# Reading the interface of a minibinder for NAD(+) diphosphatase

The target is an NAD(+) diphosphatase from Bacillota, possibly a single domain of it.

Target sequence: MFYKTMTYCPECGHPLEKKFLEHEGDIPYCSQCESFRFPVFNTAISAILFNETHDKILLIKQYNMPQHILLAGYVSQGENAEATVAREINEELGLTVKSLTFNATKYYERSNSLMINFAVTVTGDVNPNYEIDDWDWFSIAEAKRAIKDGSLAEQFLLEFLAKI

Starting binder sequence: SLYEKLKGFSEEELKQYFSEEFRKAFALYAAQQGEGLTEEEEEEIYEYLRKFFRKQYEKYYNLLFG

Co-folded model of the target and the binder:
């Protein structure tokens, strides 16, 4: 369970109803405020981290969990996604972004999150924060094997590799 | 550091901080697993992260108020 569905008006507390809005579909509506209450969702980034020669990908493990995953983080209010990428990479791994390229997005319904993926070239030495248990540089082939089959990380990696 | 960020928090602010960090970590980690995540796998991740963040809360509670 990630979120409460919006069932009450955030302004006045009145129960929301669904009301059809052309081009948007059924949108929560407060009859008391006479206002549509457009759904909100989380916005996050994930990053495929390449070394400068682009022959290695950095993968991480977090929270003592066994799976290799991509670096990811939430976009803060008022922050552009590109800035979030640089901030999260520096905060979690101590690395510096040299360049970045948008790859793809995916809305994940169970967590009500829009994931925005970037392919990123990084420099510097890894200096992990408390969230990172382990990390390593993988060849492209090793990264494909290390990432969980069917995961969003796999989808993003394969999608990017198909473009280059 | 995390300690520097958290010093000065009340007990209630500390609880709220780690509760939100747990919620965000779970949502983001689950999303990375993809749409094939089973309810059983989701529950395992949920319970694991709940314990992880409870331990973090207890650590910082002791550092700040012990």
């Amino acid at each position: 369970m990630f979120y409460k569905t919006m069932t009450y008006c955030p302004e006045c507390g009145h129960p929301l109803e669904k009301k059809f809005l052309e081009h948007e579909g059924d949108i929560p509506y407060c009859s008391q405020c006479e206002s549509f209450r457009f759904p909100v969702f989380n916005t996050a980034i994930s990053a495929i981290l390449f070394n400068e020669t682009h022959d290695k990908i950095l993968l991480i493990k977090q929270y003592n969990m066994p799976q290799h995953i991509l670096l990811a983080g939430y976009v803060s209010q008022g922050e552009n996604a590109e800035a979030t990428v640089a901030r999260e990479i520096n905060e979690e791994l101590g690395l510096t972004v040299k360049s970045l390229t948008f790859n793809a997005t995916k809305y994940y319904e169970r967590s009500n999150s829009l994931m925005i993926n970037f392919a990123v070239t990084v420099t510097g030495d890894v200096n992990p924060n408390y969230e990172i248990d382990d990390w390593d540089w993988f060849s492209i082939a090793e990264a494909k094997r290390a990432i969980k089959d069917g995961s969003l990380a796999e989808q993003f990696l394969l999608e990017f590799l198909a473009k280059i | 550091s995390l300690y520097e960020k958290l010093k000065g928090f009340s007990e209630e602010e500390l609880k709220q901080y780690f509760s939100e960090e747990f919620r965000k970590a779970f949502a983001l980690y689950a999303a990375q697993q993809g749409e094939g995540l089973t309810e059983e796998e989701e529950e395992e991740i949920y319970e694991y992260l709940r314990k992880f963040f409870r331990k973090q809360y207890e650590k910082y509670y002791n550092l700040l108020f012990g």

All structures and binding outcomes here are computational predictions, and none has been measured.

## Trial 1: A25L

A25, in the binder's second helix, rests against target Y63. Does a larger hydrophobic side chain suit this spot?

Result: A25L is predicted to be damaging. Leucine only grazes target Y63 and Y74, and binder E35 loses its salt bridge to target K106. The helix may need a small residue here to seat properly.

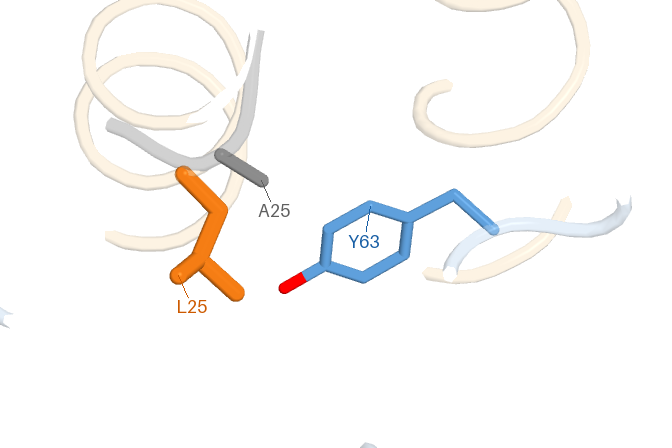
A25L beside target Y63, with the old side chain gray, the new one orange and target residues blue. Each close-up shows one of several predicted models, with close polar atoms joined by dashes; a bond that most other predictions lack is treated as absent in the text.

## Trial 2: A30E

Further along helix 2, A30 touches target F2. What happens when it becomes an acid?

Result: Predicted binding is about the same. Glutamate lies against target Y108 and forms a salt bridge with R110, but the F2 contact goes, as do hydrogen bonds from binder Y48 to the target backbone. These changes may cancel, and the starting design remains the parent sequence.

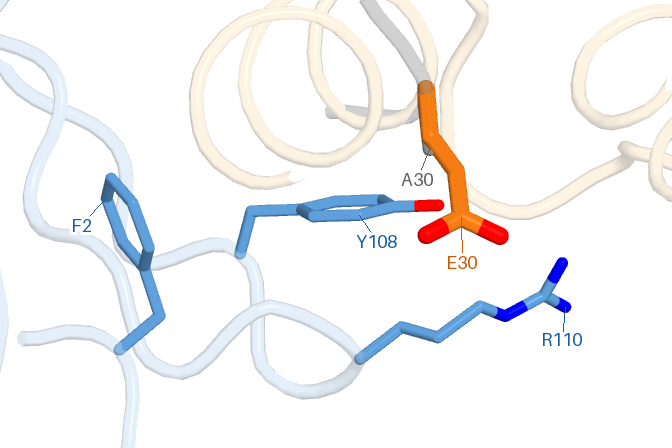
A30E with target F2, Y108 and R110.

## Trial 3: S19E/A31I

Both positions lie in helix 2, where S19 has no steady target contact and A31 meets target Y108. How do an added charge and a branched hydrophobic residue fare together?

Result: The pair gives a predicted gain and becomes the parent sequence. E19 stays clear of the target, while I31 spans target Y108 and M115, taking over the M115 contact from binder L28. That packing might help, but neither mutation is tested alone.

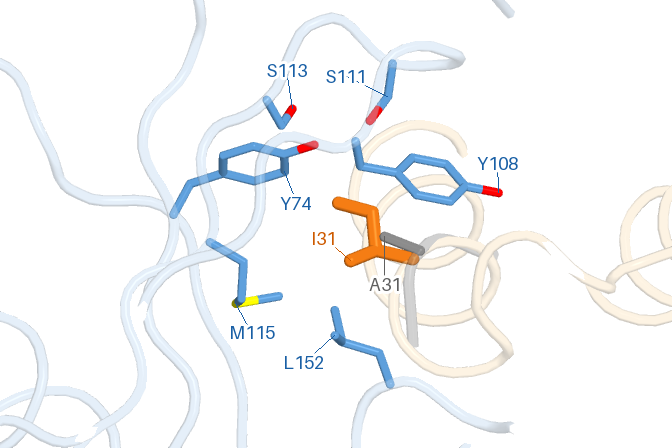
A31I among target Y74, Y108, M115 and L152.

## Trial 4: A30W/I45M

Binder A30 now just brushes target Y108, and I45, in helix 3, sits against target M65. What do tryptophan and methionine do here?

Result: This is a poorer predicted binder. W30 lies on target R110 and M45 keeps the M65 contact, but binder L28 loses target A72 and binder Q33 loses its hydrogen bond to target Q67. Helix 2 may be displaced, though either mutation could be responsible.

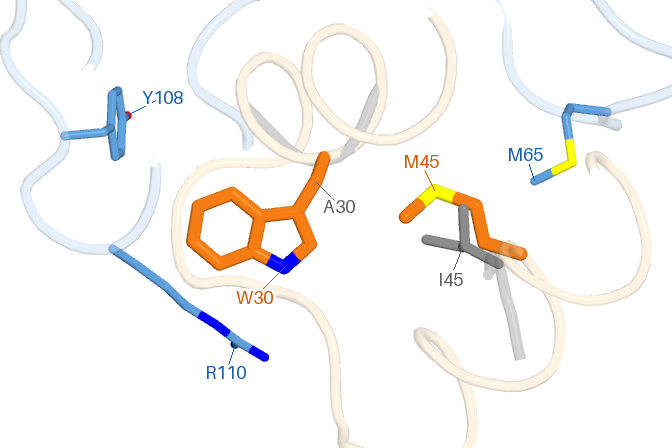
A30W/I45M with target M65, Y108 and R110.

## Trial 5: A25W/Q56Y

Binder A25 contacts target Y63, while Q56, in helix 3, hardly reaches target Y130. How does the interface respond to two aromatic rings?

Result: The outcome is a predicted loss. W25 touches target Y63 and E131, Y56 finds no steady partner, and the hydrogen bond from binder Q33 to target Q67 disappears. Given A25L, bulk at position 25 is the likelier cause.

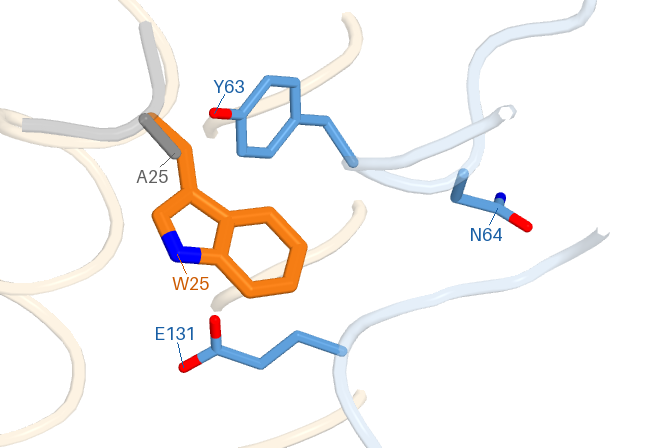
A25W near target Y63, N64 and E131.

## Trial 6: Q33M/Q56Y

Q33, at the end of helix 2, hydrogen-bonds to target Q67 and K148, and binder Q56 skims target Y130. What follows when methionine and tyrosine replace these glutamines?

Result: The combination is predicted to be advantageous and becomes the parent sequence. M33 lies against target K148, whose long carbon chain can suit a nonpolar neighbor, and Y56 now packs against target Y130. Binder Y29 gains contact with target Y63 and takes over hydrogen bonding to Q67. The extra packing plausibly helps, although the credit cannot be divided between the mutations.

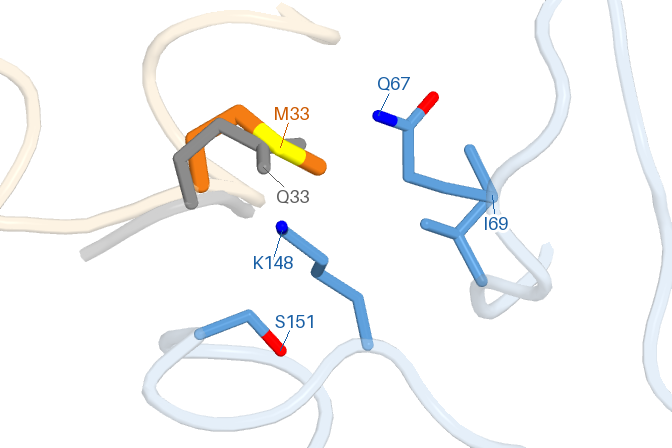
Q33M with target Q67, I69, K148 and S151.

## Trial 7: A25V/Q32M

Binder A25 sits on target Y63. Q32, in helix 2, nestles against target I69 and L70 and hydrogen-bonds to the L70 backbone, while its own backbone bonds to L152 and A153. Can valine and methionine fill these roles?

Result: The pair is predicted to be damaging. V25 still meets Y63, and M32 keeps the packing and backbone links, but methionine has no amide to bond to L70. Binder Y29 also loses its Y63 contact and Q67 hydrogen bond. The missing amide, the extra bulk at 25, or both could be to blame.

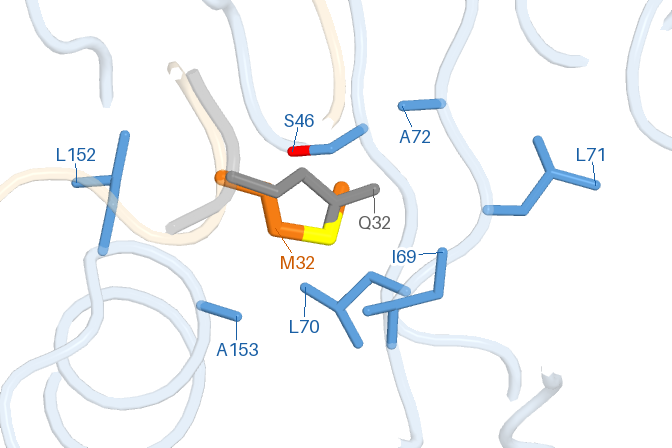
Q32M among target I69, L70, L152 and A153.

## Trial 8: F52H

F52, in the binder's third helix, spans target Y63 and Y130. Does histidine's smaller, more polar ring serve here?

Result: F52H brings a large predicted loss. Histidine touches only Y63, binder F53 also loses Y130, and binder Y29 loses its Y63 contact and Q67 hydrogen bond. Phenylalanine probably holds together an aromatic cluster that depends on its broad nonpolar face.

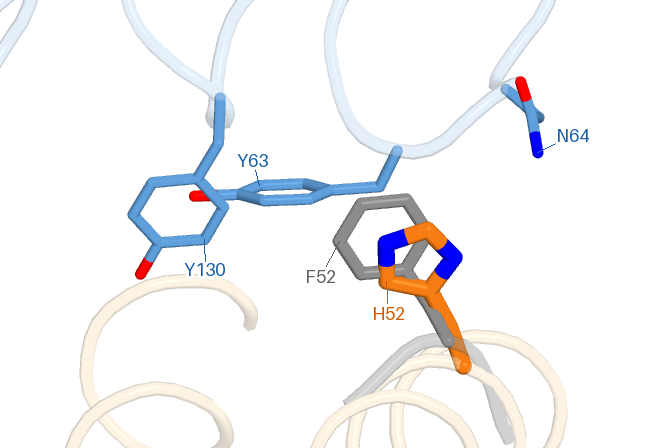
F52H with target Y63, N64 and Y130.

## Trial 9: Y48N

One turn earlier, binder Y48 covers target N64 and M65 and hydrogen-bonds to the N64 backbone. What does a short amide do in its place?

Result: Y48N is a better predicted binder and becomes the parent sequence. Asparagine keeps only the M65 contact, while binder F52 newly reaches target E131. The contacts do not readily explain the gain, though removing the ring may let helix 3 settle more comfortably.

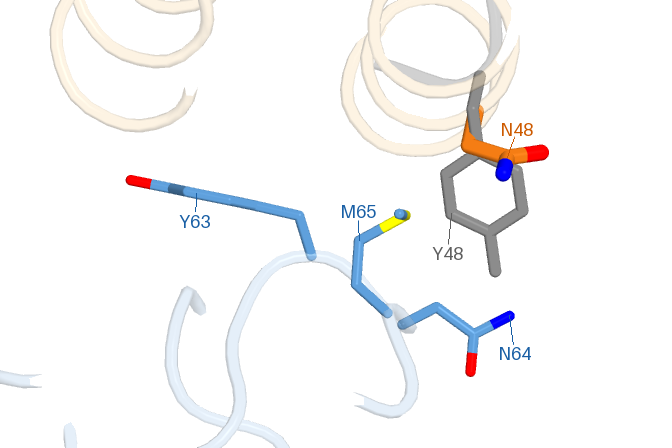
Y48N beside target Y63, N64 and M65.

## Trial 10: L28W

L28, midway along helix 2, lies on the target strand formed by A72, G73 and Y74. How does tryptophan fit this surface?

Result: It is predicted to be severely damaging. W28 leaves G73 and spreads to target Q62, Y63 and I69. Binder Y29 loses its bond to target Q67, and binder M33 comes off target K148. The ring likely fits poorly where leucine sits and pushes its neighbors out of place.

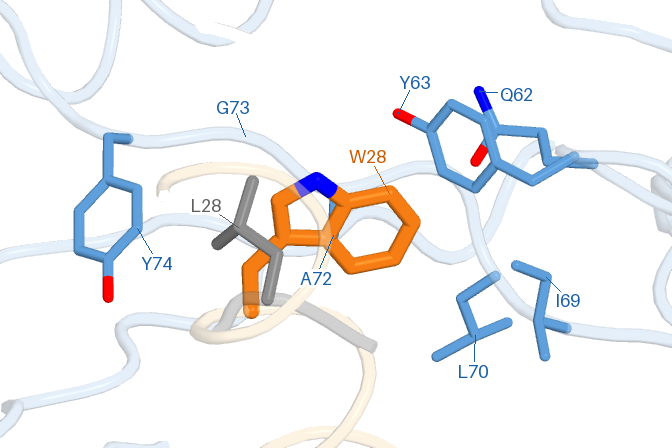
L28W with target Q62, Y63, I69, A72, G73 and Y74.

## Trial 11: A30M/G36K

Binder A30 grazes target Y108, and G36, in the loop after helix 2, has no steady partner. Do longer side chains matter here?

Result: The pair is tolerated, with no clear predicted change, and is not kept. M30 only brushes target Y108 and R110, and K36 target G150. Binder E35 and L37 lose their links to target K106 and R110, suggesting that these loop contacts are not essential.

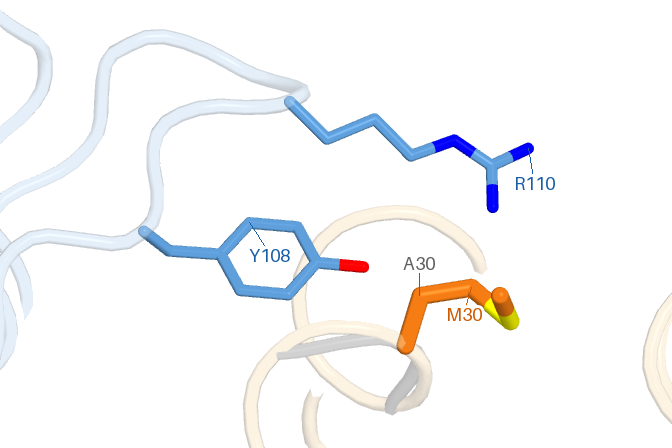
A30M near target Y108 and R110.

## Trial 12: A25V/E42P

Binder A25 touches target Y63, and E42, early in helix 3, forms a salt bridge with target R110. What do valine and proline change?

Result: This is a much poorer predicted binder. V25 stays on Y63, but binder Y29 loses that contact, as in the earlier valine trial. P42 has no steady partner, and the loop's links to target K106 and R110 vanish. Proline removes the charge and may distort the helix, possibly compounding a cost from valine.

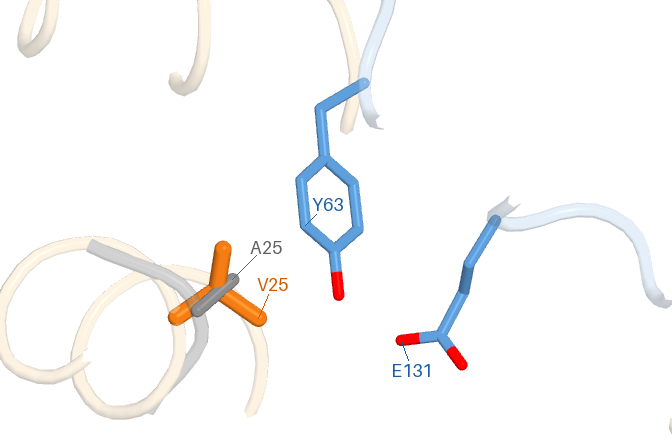
A25V with target Y63 and E131.

## Trial 13: F9K/Y61K

Neither F9, in the binder's first loop, nor Y61, late in helix 3, has a steady target contact. Does making both lysine affect the interface?

Result: Predicted binding barely moves, and the parent sequence stands. Neither lysine engages the target, probably because both sit away from it.

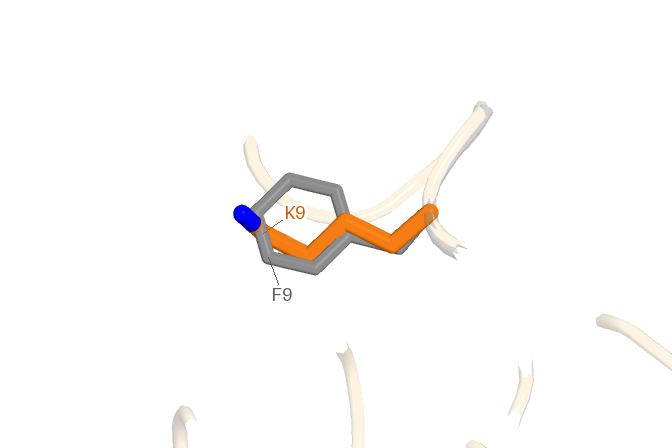
F9K, with no target residue close enough to be drawn.

## Trial 14: E21N/I31M

In helix 2, E21 lies near the like-charged target E131, and I31 rests on target Y108 and M115. What comes of removing the charge and using an unbranched side chain?

Result: The pair is predicted to be tolerated and is not carried forward. N21 has no steady contact, while M31 keeps both partners and adds target S113. Unless the effects cancel, the repulsion is minor and position 31 is adaptable.

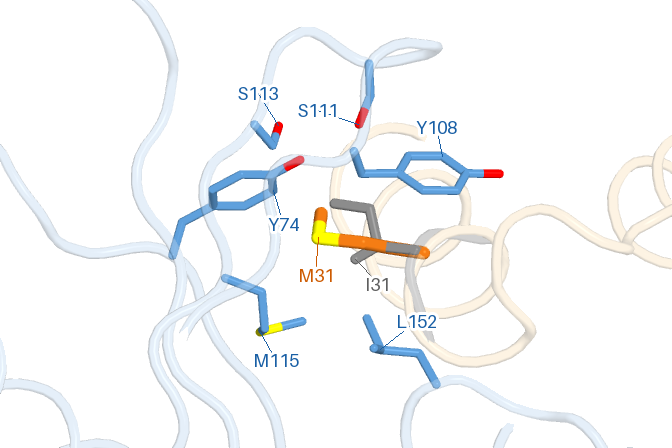
I31M among target Y108, S113 and M115.

## Trial 15: A27L

A27, in helix 2, makes only glancing contact with target Y74. What does leucine do at this position?

Result: There is no clear predicted gain or loss, so alanine stays. Leucine merely skims target Y74 and S111, probably burying too little surface to matter.

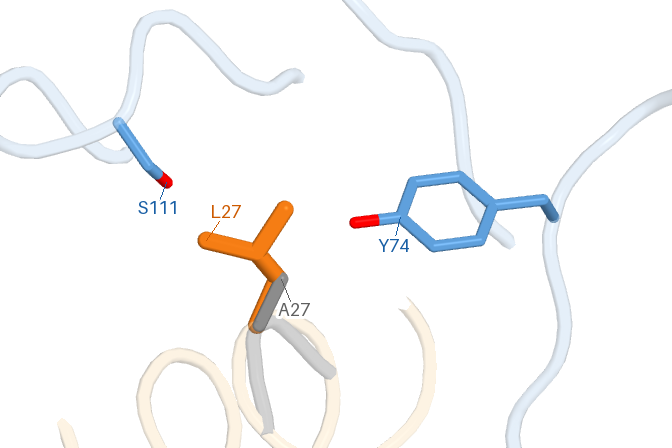
A27L near target Y74 and S111.

## Trial 16: R23E

R23, also in helix 2, has no steady partner on the target. Does reversing its charge make a difference?

Result: R23E leaves predicted binding about the same and is not kept. Glutamate finds no partner either, suggesting that this position faces solvent.

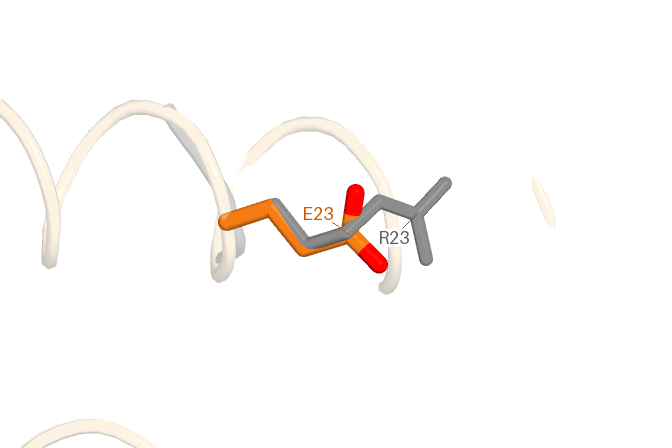
R23E, with no target residue near enough to show.

## Trial 17: A27D

Binder A27 still just brushes target Y74. How does a short acid behave there?

Result: Aspartate is predicted to be tolerated, and the parent sequence is unchanged. D27 likewise only grazes Y74. With leucine also neutral, this position appears to lie at the rim of the interface.

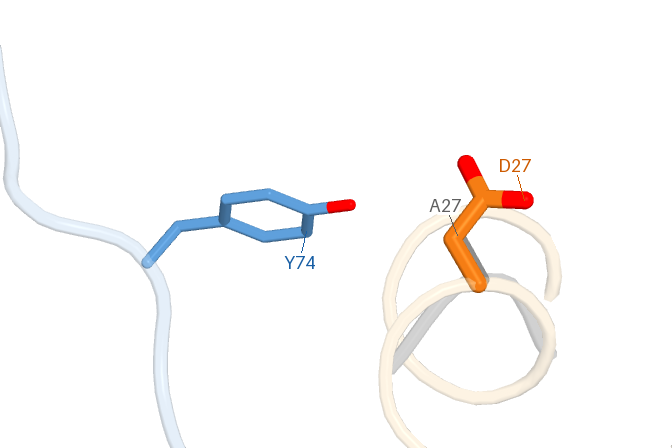
A27D beside target Y74.

## Trial 18: L28F/E42H

Binder L28 covers target A72, G73 and Y74, and binder E42 pairs with target R110. How do phenylalanine and histidine compare?

Result: Together they cause a large predicted loss. F28 keeps leucine's three partners, and H42 touches R110 without a salt bridge. Binder E39 pairs with R110 instead, while binder L37 loses its backbone bond to it. The contacts do not account well for so large a drop, but both mutations echo earlier losses: a ring at 28 and no acid at 42.

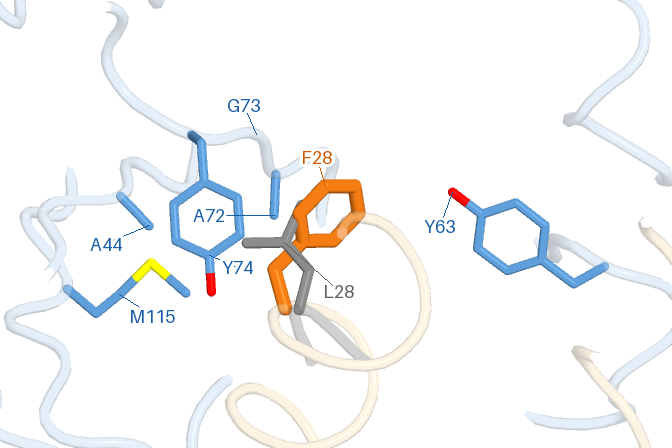
L28F with target A72, G73, Y74 and M115.

## Trial 19: I31A/E35D

Binder I31 contacts target Y108 and M115, and E35, in the following loop, forms a salt bridge with target K106. What happens when both are shortened?

Result: The pair is tolerated, with little predicted change, and is not kept. A31 touches both of isoleucine's partners, and D35 preserves the salt bridge. Isoleucine thus seems dispensable in this background, which cautions against crediting it alone for the gain in trial 3.

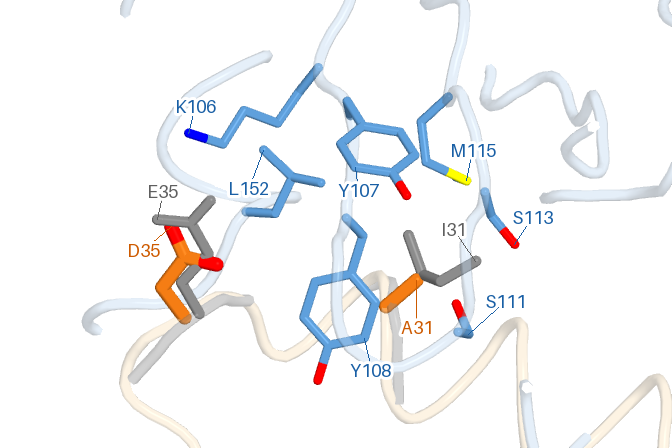
I31A/E35D with target K106, Y108 and M115.

## What this target wants from a binder

The best design comes from trial 9 and carries S19E/A31I/Q33M/Y48N/Q56Y. It is a far better predicted binder than the start, with a confidently modelled interface.

Final binder sequence: SLYEKLKGFSEEELKQYFEEEFRKAFALYAIQMGEGLTEEEEEEIYENLRKFFRKYYEKYYNLLFG

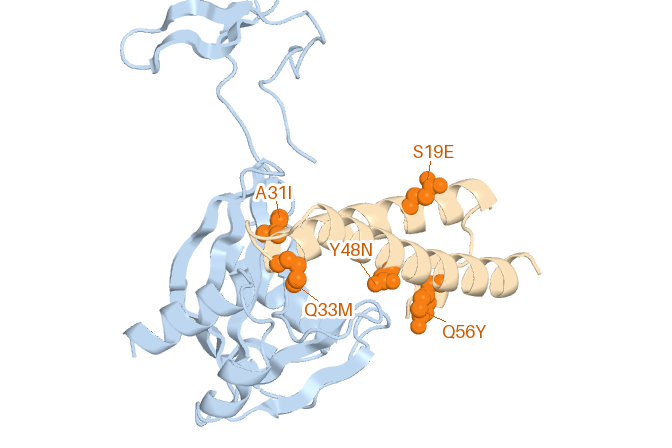
The final complex, with the target pale blue, the binder pale orange and side chains that differ from the start as orange spheres.

Along binder helix 2, the predictions favor a small alanine at 25 against target Y63 and leucine at 28 over target A72, G73 and Y74. Binder Y29, never mutated, ties together target Y63, M65, I69 and Q67. Glutamine at 32 supplies an amide for the target's L70 backbone, although its replacement is tested only in a pair. Alanine, isoleucine or methionine can serve at 31, facing target Y108 and M115.

In helix 3, they favor phenylalanine at 52, which joins binder F53 against target Y63 and Y130, and asparagine over tyrosine at 48. Binder M33 and Y56 are favored as a pair, packing on target K148 and Y130. Glutamate at 42, opposite target R110, seems worth keeping, though both of its replacements come with another suspect mutation.

The predictions argue against bulk at binder position 25, aromatic rings at 28 and histidine at 52, and offer little to gain at 9, 23, 27, 30 or 61. Overall, they favor a close fit along helix 2 and an intact aromatic cluster over simply adding contacts.